Side-chain changes in a nanobody modelled against an MPN domain-containing protein

A tyrosine in a loop of the target, an MPN domain-containing protein from unclassified Nitrospirota, lay at the heart of the site, contacted by both CDR2 and CDR3 of the starting 126-residue nanobody. All structures and outcomes described here were computed, and no affinity was measured. Residues are numbered sequentially along each chain, not by an antibody scheme.

Target sequence: MFFFSRKSQIIIPDYLYDQMMDHARDEYPNECYGVLVGNPMNKIVFEVNRIYNLENDRTVDRYSFNPQELKLIQHTAKIQSLDILGFYHSHPDRGDKPSGYDREAAYPGYSYIIISINKEKKISAKSWSFSSEKEPFKEDEITVRKQKT

Starting nanobody: QVQLVESGGGLVQAGGSLRLSCAVSGRTLSTSDVGWFRQAPGKEREFVATILSILDLELYADSVKGRFTISRDTAKNMVFLQMNSLKIEDTALYYCAVARGGFGGRYGRASSYAYWGQGTQVTVSS

Predicted complex (target, then binder):
Amino acid sequence: MFFFSRKSQIIIPDYLYDQMMDHARDEYPNECYGVLVGNPMNKIVFEVNRIYNLENDRTVDRYSFNPQELKLIQHTAKIQSLDILGFYHSHPDRGDKPSGYDREAAYPGYSYIIISINKEKKISAKSWSFSSEKEPFKEDEITVRKQKT
Amino acid sequence: QVQLVESGGGLVQAGGSLRLSCAVSGRTLSTSDVGWFRQAPGKEREFVATILSILDLELYADSVKGRFTISRDTAKNMVFLQMNSLKIEDTALYYCAVARGGFGGRYGRASSYAYWGQGTQVTVSS
Repeated sequence: MFFFSRKSQIIIPDYLYDQMMDHARDEYPNECYGVLVGNPMNKIVFEVNRIYNLENDRTVDRYSFNPQELKLIQHTAKIQSLDILGFYHSHPDRGDKPSGYDREAAYPGYSYIIISINKEKKISAKSWSFSSEKEPFKEDEITVRKQKT
Repeated sequence: QVQLVESGGGLVQAGGSLRLSCAVSGRTLSTSDVGWFRQAPGKEREFVATILSILDLELYADSVKGRFTISRDTAKNMVFLQMNSLKIEDTALYYCAVARGGFGGRYGRASSYAYWGQGTQVTVSS
């Protein structure tokens, strides 16, 4: 019997989406990394936070972040009745699909936004998630909403 | 200096239970991810369970879901693995390990862990 999972979505105000894209441009040709914080009930992102990938020895995967920094981000979010919704990173000169390393570095239930940026600064992004250890990444819906005043 | 000492292993009948303990020193559990791995003779080290310090997540290998429970006591700086409904194929040397630091979701890979204990043997008999 086939069970159809609901497609996850993440809703990002345009100015926050632009902040992620600016981060990718700022760090090109290096990978950039960040955390998305928002309302877990409606999946609307309220802030994005740049984070460092640690300068780890080469025996650690390239995704090693400071746990104290992540703990602070999560604690600050919880005080505001928010939570971590997901993460983003960039693929300089690569596509916006996850690699096998990206899948193995990921936790279930979070949105992973992969930003593709190339030499001409052409940018695209897709969001990915999975719900269990053996599932592959599935593409999520990413919705960019214009901020109105 | 980070040290990990496992205990609680032993011989147990299939269907039985054991509780493993991992005493961690030199690193605080409130900021550390700790995993359990196991290695049967002639096999590669295999992921069992991990408990994250920051995302309130307990993650399990599919082979142990519903039978094993990872937990921690941050005040005592200890991590535990409750193993229920044990099977002969659970026979292995069980290690606890502390992640290298930084957030990375490769919790199922031994290479994501920098510090390891010497292991405690679990033997499940029919």

In the starting design, binder Leu52, Leu55, Leu57 and Leu59 gathered around that tyrosine, target Tyr107. Binder Phe103 lay against target Phe65, Leu70, Phe87 and Tyr107, while CDR3 arginines paired with target Asp61 and Glu104. Each variant was built from the best design so far, termed the working design, and compared with it.

The first variant changed arginine 100 to serine in CDR3, where the arginine had no persistent target contact. It came out ahead in the prediction and became the working design. The serine made no lasting contact either, and binder Ile54 lost its packing against target Lys71, so the contacts did not explain the gain.

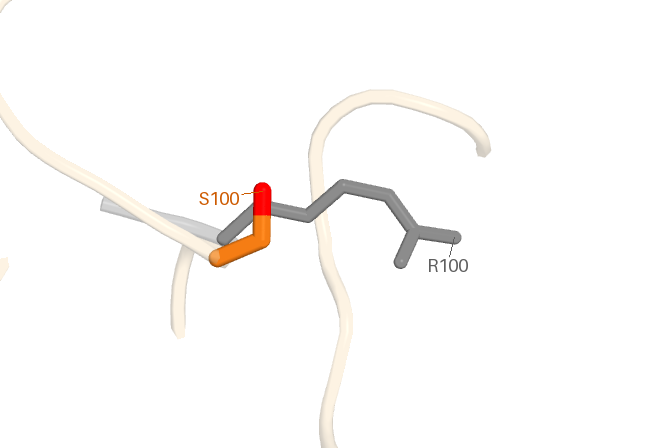
Arginine 100 to serine, with the old binder laid onto the new pose and no target residue near enough to draw; close-ups show old side chains in gray, new ones in orange and target residues in blue. Dashes in these pictures mark polar contacts in a single prediction; the text counts only contacts that most of the models share.

Changing arginine 109 to glycine removed a CDR3 side chain that had formed a salt bridge with target Glu104. The modelled interface deteriorated sharply, and the variant could not be placed reliably on the target. Loss of the charge pair, added loop flexibility or both may have been responsible.

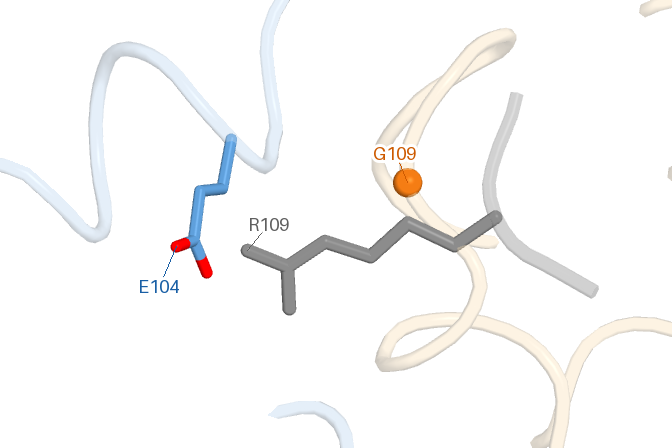
Arginine 109 to glycine, with target Glu104.

In CDR2, leucine 55 was changed to phenylalanine. The leucine had rested on target Tyr107 and hydrogen-bonded through its backbone to target Gln74. This variant came out behind in the prediction, with an uncertain binding position. A rigid ring may have fitted less readily than the smaller leucine between the target's helix and loop.

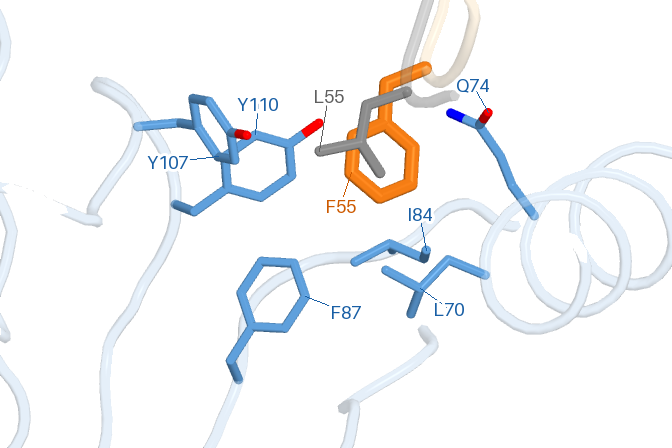
Leucine 55 to phenylalanine, with target Leu70, Gln74, Ile84, Phe87, Tyr107 and Tyr110.

The next variant combined leucine 52 to tyrosine in CDR2 with glycine 102 to asparagine in CDR3. The leucine had contacted target Tyr107, whereas the glycine had no regular partner. The pair was predicted to destabilize the complex severely, and no dependable arrangement emerged. Crowding was plausible at either position, but the two effects could not be separated.

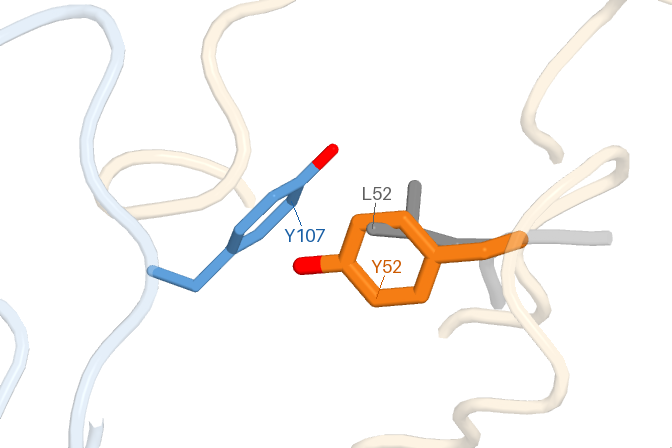
Leucine 52 to tyrosine, with target Tyr107.

Glycine 108, a CDR3 residue that only grazed target Glu133, was changed to arginine. The modelled interface improved, and the change was kept. The arginine lay against Glu133 and formed a salt bridge with it, which apparently outweighed the nearby like charge of target Arg103. Elsewhere, binder Asp56 paired with target Lys78, Ile54 regained target Lys71, and Phe103 gained a backbone hydrogen bond to target Phe65, although binder Tyr107 left target Pro108.

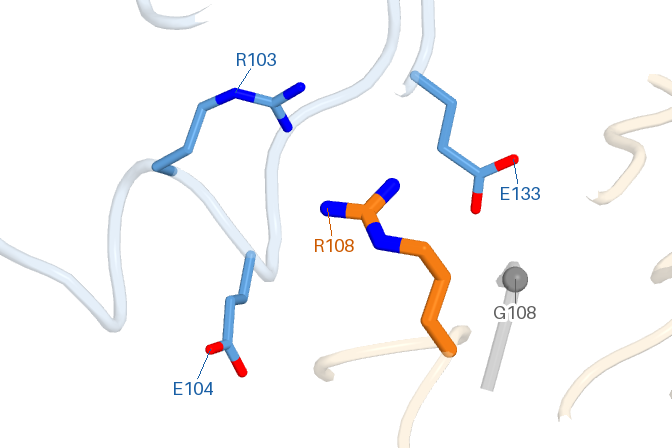
Glycine 108 to arginine, with target Arg103, Glu104 and Glu133.

Phenylalanine 103 to methionine altered the CDR3 residue that packed against target Pro67, Leu70 and Tyr107 and shared a backbone hydrogen bond with target Phe65. The change was predicted to destabilize the complex. Methionine held no consistent contact, and the links to target Lys71 and Lys78 disappeared, despite new contacts from binder Leu57 and Gly105. A flexible chain probably filled this hydrophobic patch less well than a broad ring.

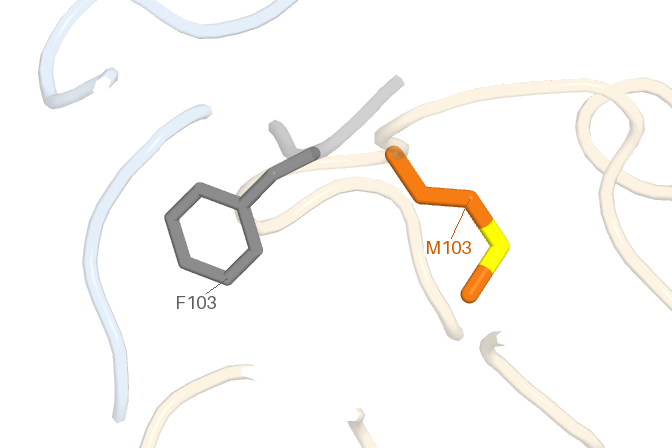
Phenylalanine 103 to methionine, with the old binder laid onto the new pose and no target residue near enough to draw.

Phenylalanine 103 to methionine was then paired with leucine 57 to phenylalanine, in CDR2. Both original side chains had touched target Tyr107. The variant came out far behind in the prediction and had no reliable placement. Because methionine alone had cost less, the ring at position 57 may have added to the damage, although it was not tested separately.

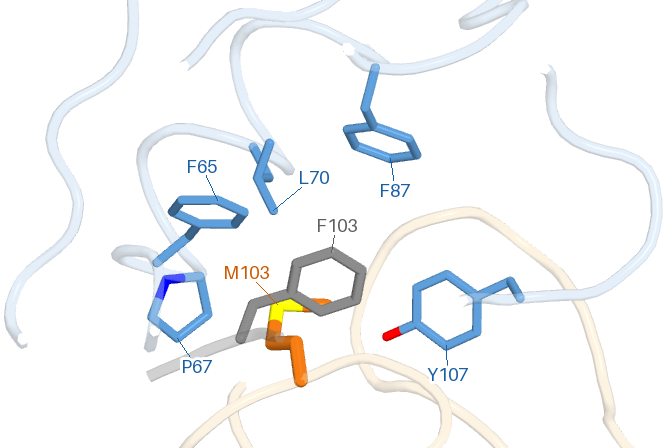
Phenylalanine 103 to methionine in the double variant, with target Phe65, Pro67, Leu70, Phe87 and Tyr107.

Glycine 102, which brushed target Ser64, Phe65 and Pro67, was changed to phenylalanine. The modelled interface deteriorated. The ring reached target Leu54 and Ser64, and binder Ile54 gained target Pro67, but binder Asp56 lost its salt bridge and Leu57 left target Tyr107. Accommodating the bulk may have shifted CDR2 away from useful contacts.

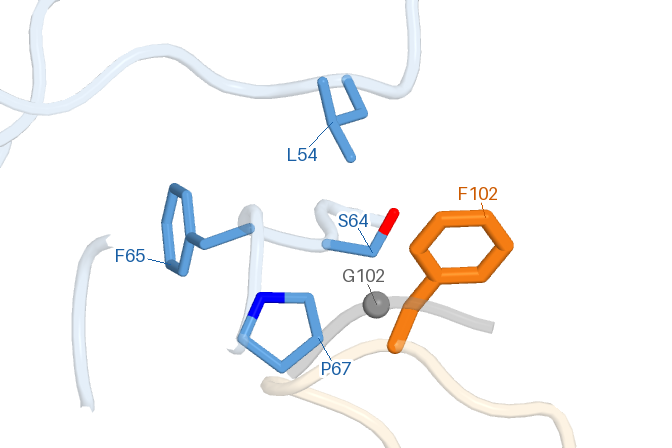
Glycine 102 to phenylalanine, with target Leu54, Ser64, Phe65 and Pro67.

Farther along CDR3, glycine 105 was changed to tyrosine. The glycine had made only glancing contact with target Tyr63, Tyr101, Glu104 and Ala105. This change was predicted to stabilize the complex greatly and was carried forward. The tyrosine touched the same residues just as lightly, and binder Arg106 lost its packing on target Ala105, so the contacts offered no explanation. Replacing glycine may have restricted the loop to a suitable shape.

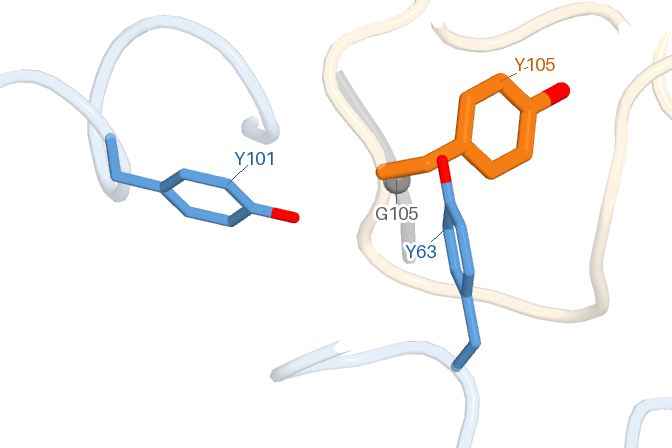
Glycine 105 to tyrosine, with target Tyr63 and Tyr101.

In CDR1, threonine 31 to serine removed a methyl group from a residue resting on target Gln68. The prediction was essentially unchanged, and the working design kept threonine. Serine only skimmed target Gln68 and Lys71, suggesting that the original packing contributed little.

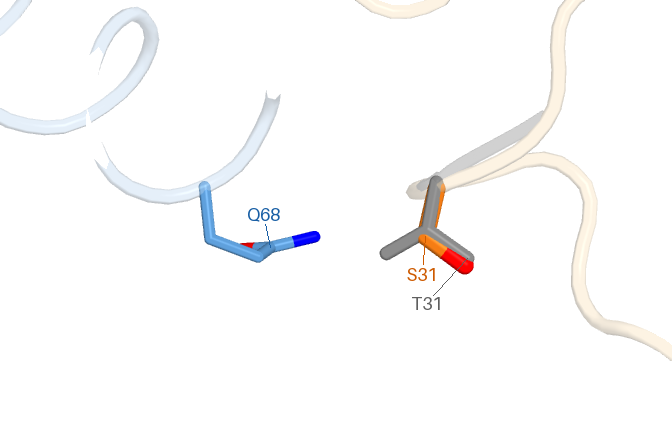
Threonine 31 to serine, with target Gln68.

Glycine 102, now in faint contact with target Phe65 and Pro67, was changed to serine. The variant came out about level in the prediction and was not adopted. Serine hydrogen-bonded to the backbone of Phe65 and packed against Pro67. The position seemed to have room for a small side chain, though the new bond may merely have offset the cost of taking a hydroxyl out of water.

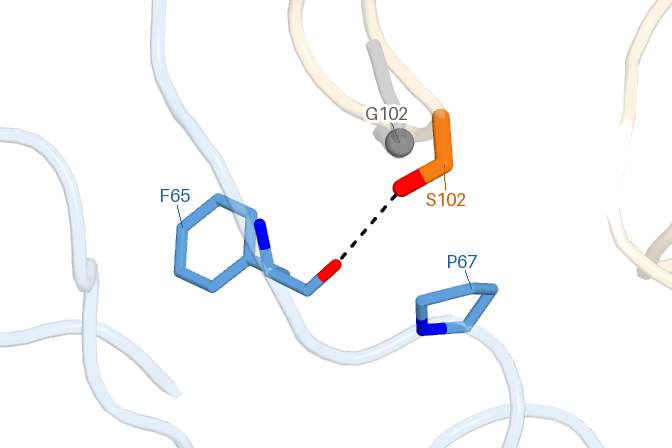
Glycine 102 to serine, with target Phe65 and Pro67.

Serine 112 to glycine concerned a CDR3 residue with no sustained target contact. The variant came out behind in the prediction. Glycine was likewise unengaged, and binder Arg106 even gained a salt bridge with target Glu104. The contacts did not account for the loss, though serine may have helped hold the loop's shape.

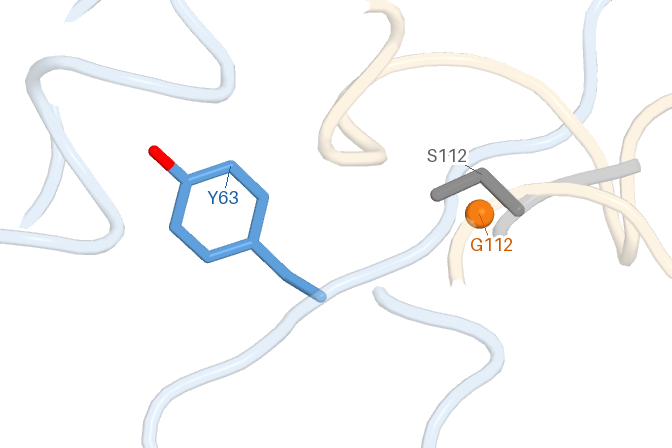
Serine 112 to glycine, with target Tyr63.

Another variant changed serine 100 to arginine, restoring the starting residue, together with serine 111 to leucine. Neither CDR3 serine had engaged the target consistently. The modelled interface improved, and both changes entered the working design. The new side chains each lightly touched target Val60, and binder Arg106 gained a hydrogen bond to its backbone. The loop may have settled closer to this part of the target, but neither change could be credited alone, especially as removing the arginine had earlier been favorable.

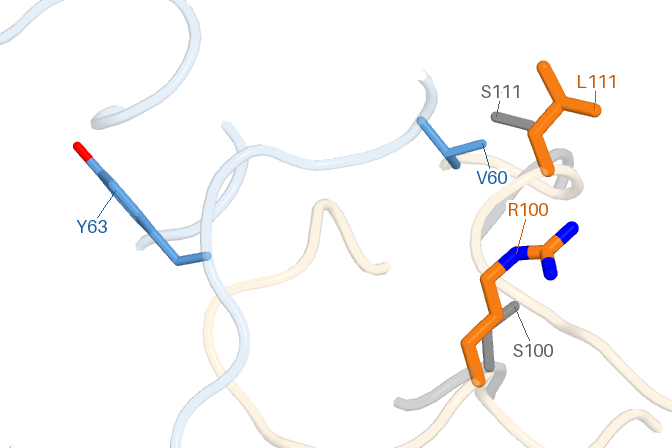
Serine 100 to arginine and serine 111 to leucine, with target Val60 and Tyr63.

Phenylalanine 103 to methionine was tested in this new background, where the ring contacted target Phe65, Asn66, Pro67, Leu70 and Phe87 and the backbone bond to Phe65 persisted. The change was predicted to destabilize the complex substantially. Methionine reached target Leu70, Phe87 and Tyr107 but gave up the segment from Phe65 to Pro67, including the hydrogen bond. Binder Ile54 and Leu55 also lost target Pro67 and Leu70, respectively, while Arg106 gained a salt bridge with target Glu104. The ring thus appeared to support neighboring CDR2 packing as well as its own.

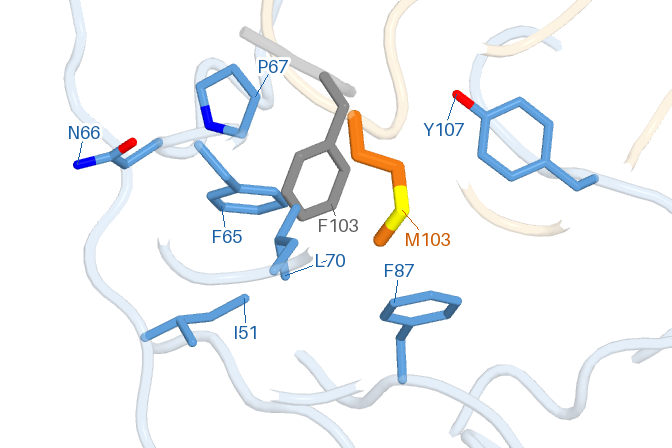
Phenylalanine 103 to methionine, with target Ile51, Phe65, Asn66, Pro67, Leu70, Phe87 and Tyr107.

Serine 112, which by now hydrogen-bonded to target Asp61, was changed to glutamate. The modelled interface deteriorated. Glutamate lay against target Arg62 without forming a salt bridge, and binder Asp62 in the framework gained contacts with target Glu133. However, binder Tyr105 lost its packing on target Asp61, and Arg106 lost hydrogen bonds to target Val60 and Asp61. A longer, negative side chain probably suited the neighborhood of an aspartate poorly.

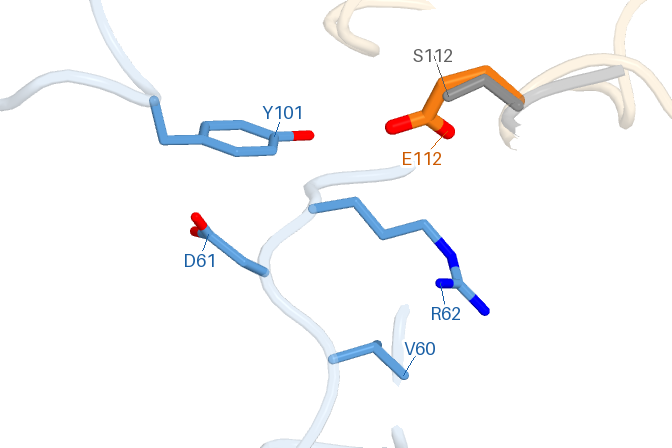
Serine 112 to glutamate, with target Val60, Asp61, Arg62 and Tyr101's site neighbors omitted apart from Tyr101 itself.

The best design overall carried glycine 105 to tyrosine, glycine 108 to arginine and serine 111 to leucine, with arginine restored at position 100. It came out far ahead of the starting nanobody in the prediction, and its interface was modelled with confidence.

Final nanobody: QVQLVESGGGLVQAGGSLRLSCAVSGRTLSTSDVGWFRQAPGKEREFVATILSILDLELYADSVKGRFTISRDTAKNMVFLQMNSLKIEDTALYYCAVARGGFGYRYRRALSYAYWGQGTQVTVSS

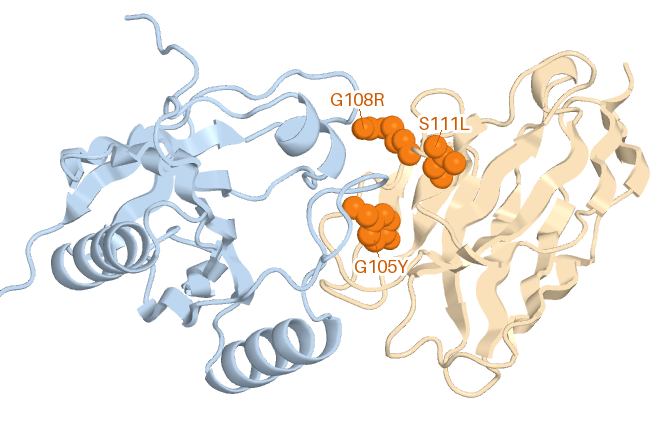
The final complex, with the target in pale blue, the binder in pale orange and side chains that differ from the start as orange spheres.

The predictions favored a hydrophobic core built on binder Phe103, whose ring covered target Phe65 to Pro67, Leu70 and Phe87. Beside it, binder Ile54 met the target's helix, and leucines 52, 55, 57 and 59 surrounded target Tyr107. Around this core, they favored complementary charges: binder Arg106 at target Asp61, Arg108 at target Glu133 and Asp56 at target Lys78, although only the Arg108 pair was probed directly. Binder Arg109 was also preferred to glycine, even though its salt bridge was absent from the final model.

Elsewhere in CDR3, the predictions favored tyrosine at 105, glycine or serine at 102, serine at 112, and Arg100 together with Leu111. They disfavored methionine at 103, phenylalanine at 55 or 102, and glycine or glutamate at 112. Aromatic residues at 52 and 57 also fared poorly, but were only tested alongside other changes.